Substitutions in a nanobody designed against a Bacillota AAA domain protein

Target, a GajA/Old nuclease/RecF-like AAA domain-containing protein: MIQNRFNQNSLYILDEPEASLSPQRQLTLLITIYELAKQGSQFIIASHSPILLGIPEAKILNFDSKEITPIDYQDTESYQITELFINNRAGLLNKLLNK

Starting nanobody: QVQLQESGGGLEQPGGSLRLSCATSGVSIEDATMGWYRQAPGKQRELVATFIIVAMTAYADFVEGRFTISRDNAKNTVYLQMNGLRPEDTAVYYCHARGVDIRRLKPLDYWGQGTQVTVSS

Computed backbone of the complex, before any changes:
Amino acid sequence: MIQNRFNQNSLYILDEPEASLSPQRQLTLLITIYELAKQGSQFIIASHSPILLGIPEAKILNFDSKEITPIDYQDTESYQITELFINNRAGLLNKLLNK
Amino acid sequence: QVQLQESGGGLEQPGGSLRLSCATSGVSIEDATMGWYRQAPGKQRELVATFIIVAMTAYADFVEGRFTISRDNAKNTVYLQMNGLRPEDTAVYYCHARGVDIRRLKPLDYWGQGTQVTVSS
């Protein structure tokens, strides 16, 4: 078990914390992180989750290019691929699975 | 229908130990963020210990390594082991469960009744 001291200036580093979590548990984690950050904790999160990337007021940094640049939530690969899949699953899969 | 029932409080000497229990029903503790808060007379309620995720916990600075939060998923129960008790630890200790009701699109925020911990001076 990882133990961390909590105070208004605590720093937490999370590496893909969503990896074993259901979507509902990812929402619970989002709320937890948001509330702890409001109390003064700082979080650095490496994530591919379209849920966790949506934490309010989070600064999202794109590491997929030579330069580390800020990116809006809606422009993340996670958001765009998830949105495409959910909105047109059959169409997308027909293109990808049938040549 | 969510119920949190704390137990294990009491009177203790400085340097003593207590183990608090929070028996939870109506929600799985694996689906909620479980934590312990305390409130001393005349003070605001403050976080003592919380799970962040299944494997990660956070503690307030005043804990100084003396308390340990744990859980038993089979019993749906959360614990707070309190060692090295000090008079300033005297407070009502509350179990807290936070989660999401996806069907209603509302947060879940539940508190137990509290259990008194008193450390003599």

The site combined a helical face of the target, from Gln24 to Gln39, with strand residues Tyr12 and Leu14 and the N-terminal loop. The nanobody's CDR1 met target Arg25 and Thr32, CDR2 covered the strand and loop, and CDR3 lay along the helix. Numbering is sequential along each chain, without an antibody scheme. All structures and outcomes were computed, and no affinity was measured. Each step modified the nanobody and was compared with the best design so far.

1. Ile52→Val + Thr57→Ser shortened two CDR2 residues. Ile52 had rested on target Tyr12 and Leu36, and Thr57 had hydrogen-bonded to the backbone of target Ile2 and Asn4. Predicted engagement was essentially unchanged, and the starting design was kept. Both new residues only grazed the target, but nanobody Arg98 gained a salt bridge to target Glu35, which may have compensated.

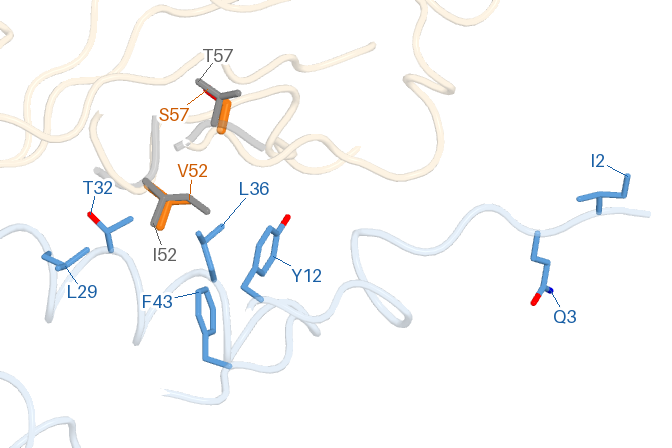
Ile52→Val + Thr57→Ser near target Ile2, Tyr12 and Leu36, with old side chains gray, new ones orange and target residues blue. These views use one predicted model apiece and draw its polar contacts as dashes; the description keeps to bonds found in a majority of the models.

2. Val54→Asp + Met56→Ala + Ile102→Tyr altered CDR2 and CDR3. Val54 had lacked a steady contact, Met56 had covered target Ile2, Tyr12 and Leu14, and Ile102 had met target Gln24. Computed affinity held level, and the variant was set aside. Ala56 lost its contacts, Asp54 brushed target Leu21, and Tyr102 still met Gln24. The contacts did not explain why losing the methionine was tolerated.

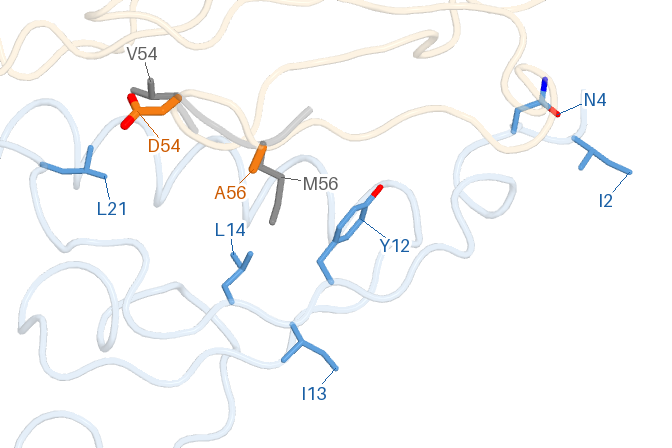
Met56→Ala + Val54→Asp near target Tyr12, Leu14 and Leu21.

3. In Phe51→Gln + Thr57→Met + Gly99→Asp, Thr57 had bonded to the target's N-terminal backbone, while Phe51 had grazed target Thr32 and, in CDR3, Gly99 had grazed target Thr28 and Ile31. Predicted binding strength fell. No reliable complex was obtained, so no single substitution could be blamed.

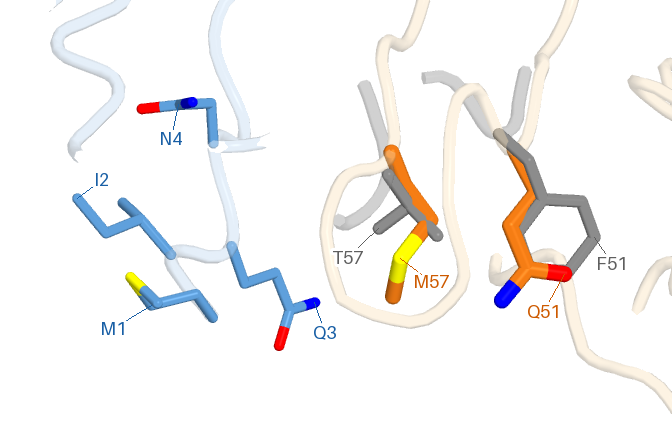
Thr57→Met + Phe51→Gln with target Met1 to Asn4.

4. Thr33→Val + Arg98→Leu replaced CDR1 Thr33, hydrogen-bonded to target Thr32, and CDR3 Arg98, which lay against target Ile31. Introducing them gave looser predicted binding, with an uncertain placement. Valine resembles threonine in shape but lacks its hydroxyl, so losing that hydrogen bond was one plausible cause.

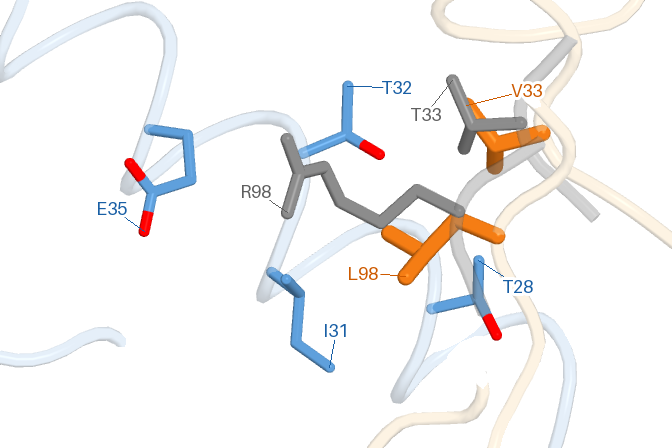
Arg98→Leu + Thr33→Val near target Ile31, Thr32 and Glu35.

5. Ile52→His + Thr57→His + Arg98→Lys changed the residues contacting target Tyr12 and Leu36, the N-terminal backbone, and Ile31, respectively. Modelled engagement waned, and the nanobody could not be placed with confidence. A polar histidine may have suited the hydrophobic surroundings of position 52 poorly.

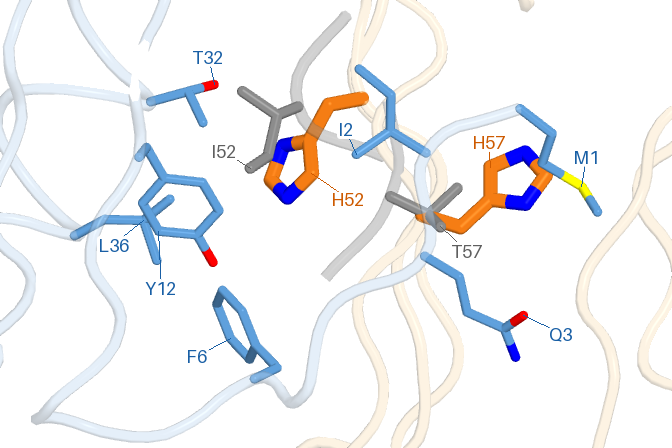
Thr57→His + Ile52→His near target Ile2, Tyr12 and Leu36.

6. Ala58→Pro + Tyr59→Trp + Gly99→Asn touched both CDR2 and CDR3. Ala58 had sat against target Phe6 and Tyr12, Tyr59 had paired its backbone with target Asn4 and Phe6, and Gly99 had made only marginal contact. Predicted affinity declined, and no dependable binding mode emerged. Proline restricts the backbone and may have distorted the neighboring pairing.

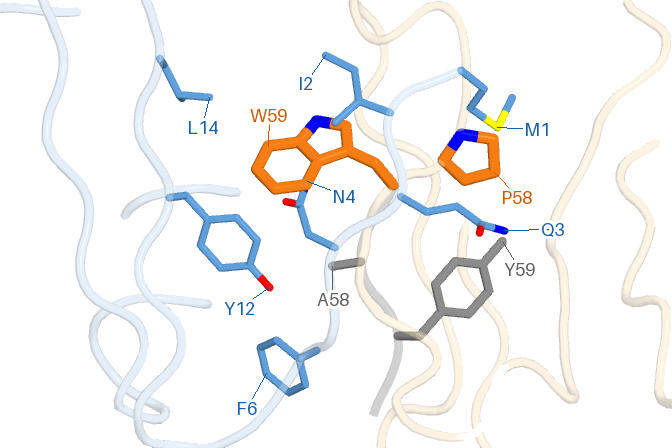
Tyr59→Trp + Ala58→Pro, laid onto the earlier design's pose, near target Asn4, Phe6 and Tyr12.

7. Ile52→Tyr + Tyr59→Met replaced the isoleucine beside target Tyr12 and Leu36 and the tyrosine paired with the target's N-terminal loop. Computed binding strength persisted, leaving the starting design in place. Tyr52 leaned on target Thr32, and Met59 made no steady contact. New contacts from other nanobody residues to target Arg25, Leu29 and Glu35 may have offset losses along the strand.

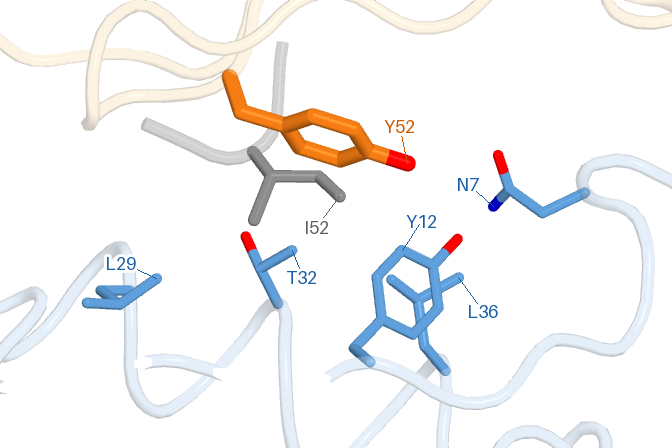
Ile52→Tyr near target Tyr12, Thr32 and Leu36.

8. Thr33→Ser + Ala55→Val altered the hydrogen-bond partner of target Thr32 and a CDR2 alanine whose backbone had paired with target Ile2. The prediction was tighter binding, and this became the best design so far. Ser33 kept the hydrogen bond, and Val55 nestled against target Pro17 and Leu29. The nanobody shifted, gaining contacts with target Arg25, Thr28 and Thr32 while losing some with Phe6, Asn7 and Tyr12. The added hydrophobic bulk probably helped, although neither substitution was tested alone.

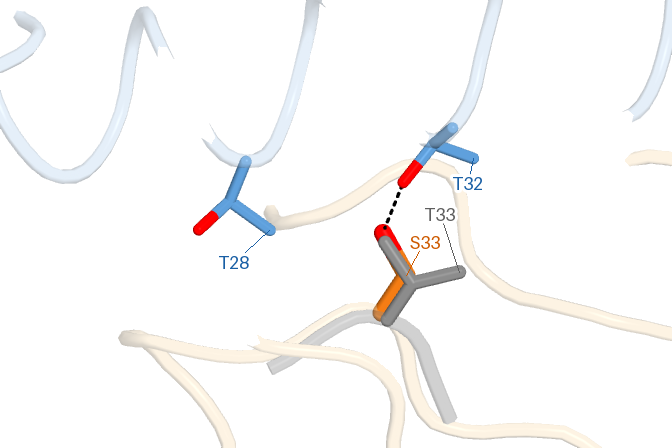
Thr33→Ser beside target Thr28 and Thr32.

9. In Ala58→Lys + Gly99→Tyr + Ile102→Tyr, the old residues had contacted target Tyr12, Thr28 and Ile31 (lightly), and Gln24, respectively. Predicted engagement waned sharply, without a credible arrangement of the chains. A long, charged lysine may not have fitted where alanine met the Tyr12 ring.

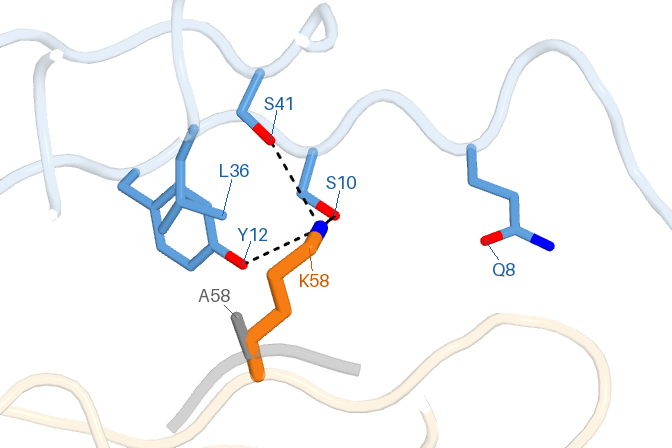
Ala58→Lys near target Ser10, Tyr12 and Leu36.

10. Thr57→Ile + Arg98→Gln replaced a threonine that now only brushed target Tyr12 and an arginine lying across target Ile31, Thr32 and Glu35. Computed affinity improved, and both substitutions were carried forward. Ile57 remained peripheral, whereas Gln98 stayed against Ile31 and hydrogen-bonded to Thr32. Nanobody framework Tyr37 also gained a hydrogen bond to target Gln39. These bonds were the likeliest source of the gain.

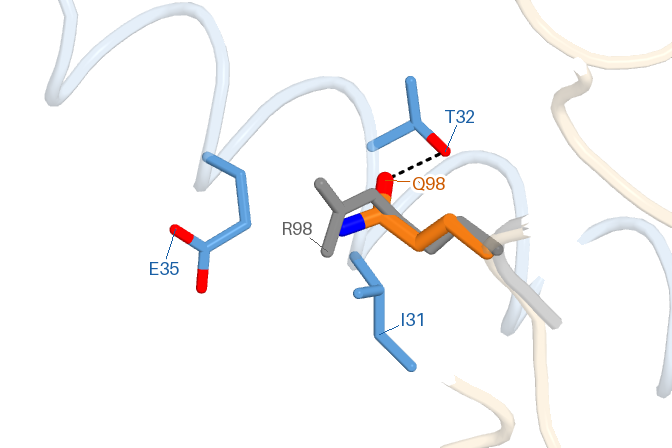
Arg98→Gln beside target Ile31, Thr32 and Glu35.

11. Ser33→Arg + Ala58→Met + Gly99→Asn enlarged three small residues. Ser33 had bonded to target Thr32, Ala58 had abutted target Tyr12, and Gly99 had skimmed the helix. Predicted binding strength dropped steeply, and no trustworthy complex formed. Crowding at position 33 or 58 was a plausible cause.

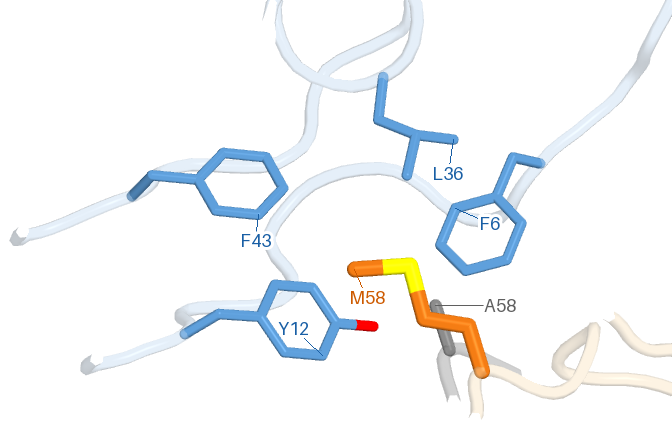
Ala58→Met near target Tyr12, Leu36 and Phe43.

12. Ile53→Leu + Leu108→Tyr changed a CDR2 residue resting on target Arg25 and Thr28 and a CDR3 residue without steady contact. The model gave looser binding, and the step 10 design was kept. Leu53 additionally reached target Leu21, while Tyr108 found no lasting partner. These contacts did not account for the decline.

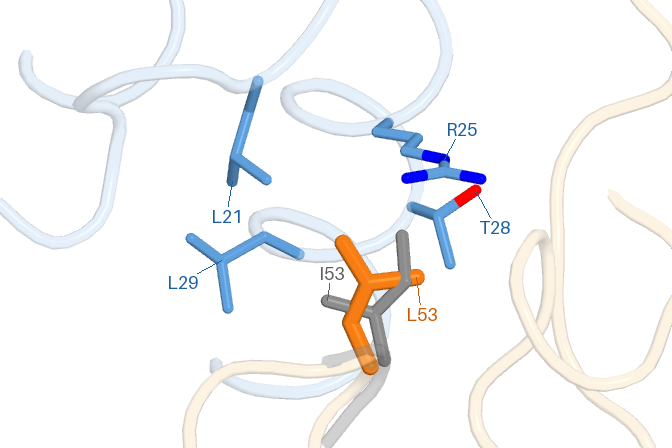
Ile53→Leu near target Leu21, Arg25 and Thr28.

13. Ile53→Leu + Gly99→Tyr + Leu108→Tyr repeated the previous pair and also replaced the glycine that skimmed target Thr28 and Ile31. Predicted engagement intensified, and all three were carried forward. Leu53 again reached target Leu21, and Tyr99 only grazed target Gln24 and Thr28. However, Tyr108 now covered Ile31, which nanobody Gln98 had left, and hydrogen-bonded to target Glu35. Nanobody Val100 gained packing and a backbone hydrogen bond with Thr28. Tyr99 alone distinguished this variant from step 12, and probably acted by repositioning CDR3. Its presence in step 9 suggested that the benefit depended on context.

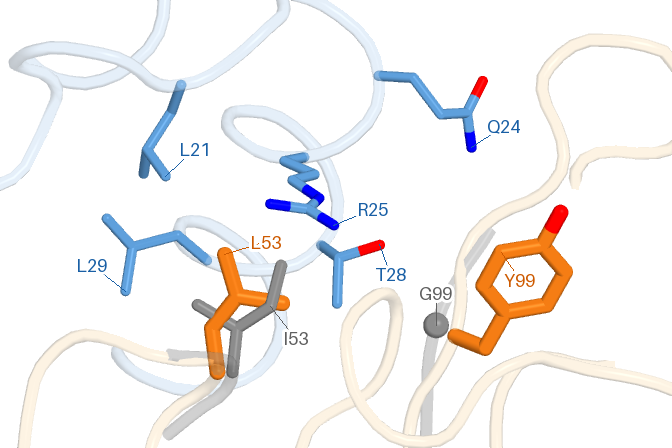
Ile53→Leu + Gly99→Tyr near target Leu21, Gln24, Arg25 and Thr28.

14. Asp31→Ser + Leu53→Ile + Val100→Arg altered three helix contacts. Asp31 had formed a salt bridge with target Arg25, Leu53 had touched target Leu21, Arg25 and Thr28, and Val100 had fitted against target Leu27, Thr28 and Ile31. Computed affinity declined greatly, leaving the placement unresolved. The salt bridge was no longer possible, and arginine probably suited the largely hydrophobic patch poorly.

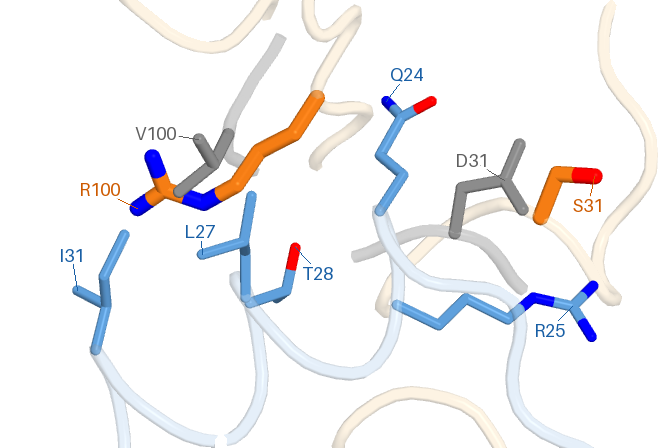
Val100→Arg + Asp31→Ser near target Arg25, Leu27 and Ile31.

15. In Asp31→Gln + Ile52→Trp + Tyr59→Thr, Asp31 had paired with target Arg25, Ile52 had sat among target Thr32, Leu36 and Phe43, and Tyr59 had brushed target Ser10 and Tyr12. Predicted binding strength fell far, with no reliable complex. Tryptophan may have been too large, although tyrosine had been tolerated there in an earlier design.

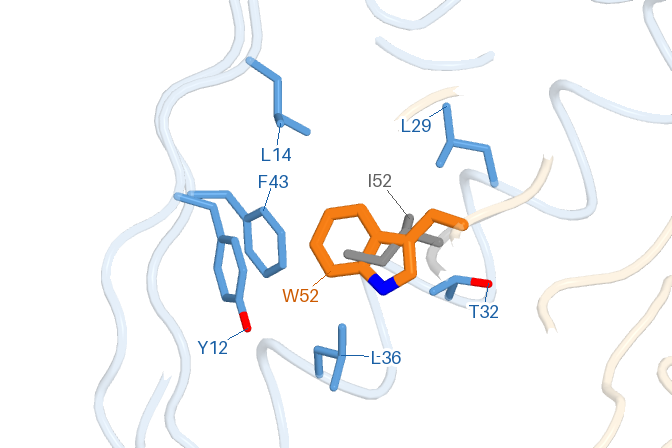
Ile52→Trp near target Thr32, Leu36 and Phe43.

16. Asp31→Ile + Val100→Arg replaced the partner of target Arg25 and the valine against target Leu27, Thr28 and Ile31. Much looser binding was predicted, and the orientation was uncertain. The resemblance to step 14 pointed to Arg100, the loss of Asp31, or both.

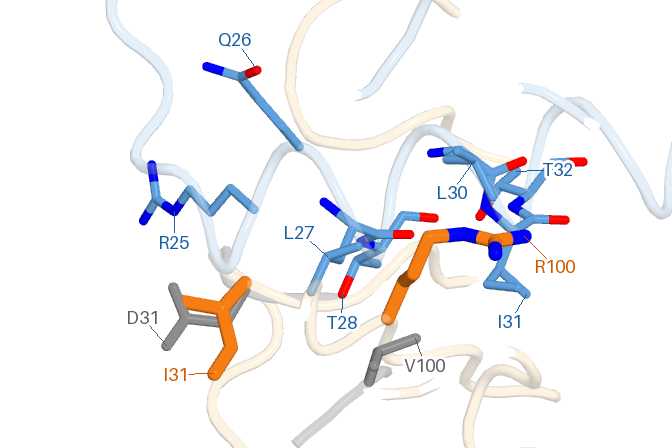
Val100→Arg + Asp31→Ile, laid onto the earlier design's pose, near target Arg25, Leu27 and Ile31.

17. Asp31→Tyr + Met56→Ile + Tyr99→His changed the partner of target Arg25, the methionine over target Tyr12 and Leu14, and the tyrosine at the helix edge. Modelled engagement waned markedly. Tyr31 lay against Gln24 and Arg25 without a salt bridge, Ile56 kept only Leu14, and His99 grazed target Thr28. The nanobody shifted and lost the Tyr37 bond to target Gln39 and the Tyr108 contact with target Ile31, which probably contributed.

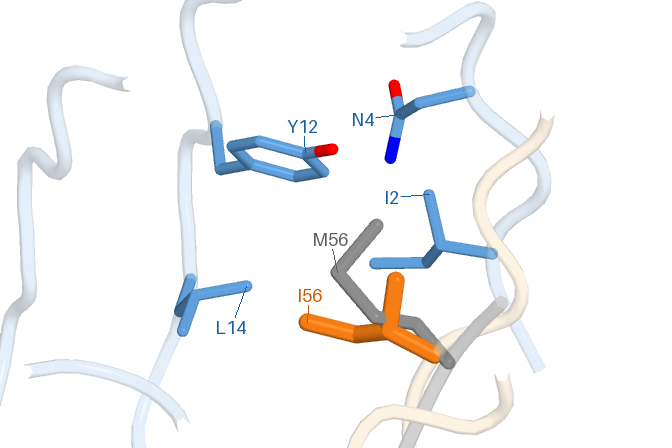
Met56→Ile near target Tyr12 and Leu14.

18. Ile52→Gln + Ile102→Leu replaced the isoleucine among target Thr32, Leu36 and Phe43 and another that lightly touched target Gln24 and Leu27. Predicted affinity declined severely, and no convincing complex resulted. Since the change at 102 was conservative and peripheral, a polar amide at 52 was the likelier cause.

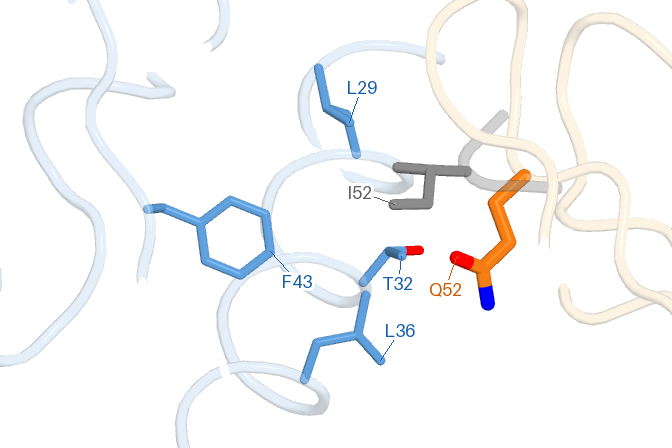
Ile52→Gln near target Thr32, Leu36 and Phe43.

19. Asp31→Asn + Val100→Ala neutralized the partner of target Arg25 and shortened the valine against target Leu27, Thr28 and Ile31. Computed binding strength stayed about the same, and the variant was not adopted. Asn31 hydrogen-bonded to Arg25, Ala100 kept the Leu27 contact and the backbone bond to Thr28, and nanobody Asp101 gained a hydrogen bond to target Gln24. The charge at 31 thus appeared dispensable when a hydrogen bond remained.

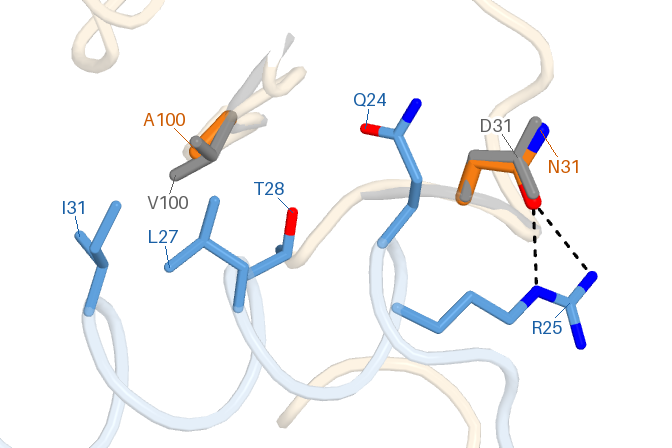
Val100→Ala + Asp31→Asn near target Arg25, Leu27 and Thr28.

The best design overall came from step 13 and carried Thr33→Ser + Ile53→Leu + Ala55→Val + Thr57→Ile + Arg98→Gln + Gly99→Tyr + Leu108→Tyr. It was predicted to bind far better than the starting design, with moderate confidence in the modelled interface.

Final nanobody: QVQLQESGGGLEQPGGSLRLSCATSGVSIEDASMGWYRQAPGKQRELVATFILVVMIAYADFVEGRFTISRDNAKNTVYLQMNGLRPEDTAVYYCHAQYVDIRRLKPYDYWGQGTQVTVSS

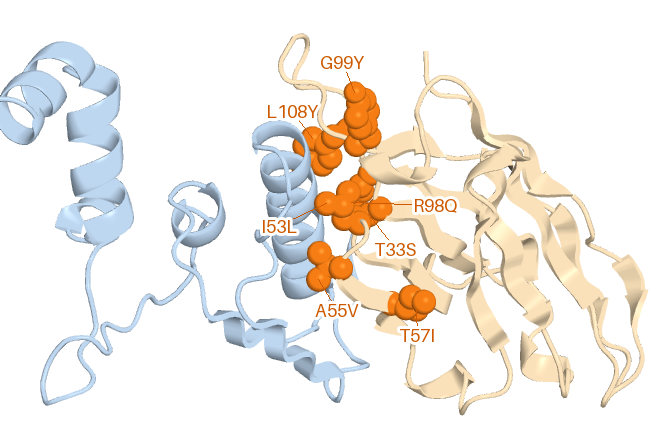
The final complex, with the target pale blue, the nanobody pale orange and side chains that differ from the start as orange spheres.

The predictions favored hydrophobic coverage of the target's helical face and adjoining strand, supported by short polar contacts. In CDR2, Ile52 met target Leu36 and Phe43, Leu53 met Leu21, Val55 met Pro17 and Leu29, and Met56 and Ala58 met Tyr12. Target Arg25 was best served by Asp or Asn at nanobody position 31, and target Thr32 by a small hydroxyl at 33 and an amide at 98. In CDR3, a small nonpolar residue suited position 100, and Tyr108 reached target Ile31 and Glu35 when accompanied by Tyr99. Framework Tyr37 supplied a hydrogen bond to target Gln39, while nanobody Asp109 remained close to the like-charged Glu35, an untested liability.

The predictions disfavored arginine at 33 or 100, histidine, glutamine or tryptophan at 52, and proline or long side chains at 58. Each appeared only alongside other substitutions, so these cautions remained inferences.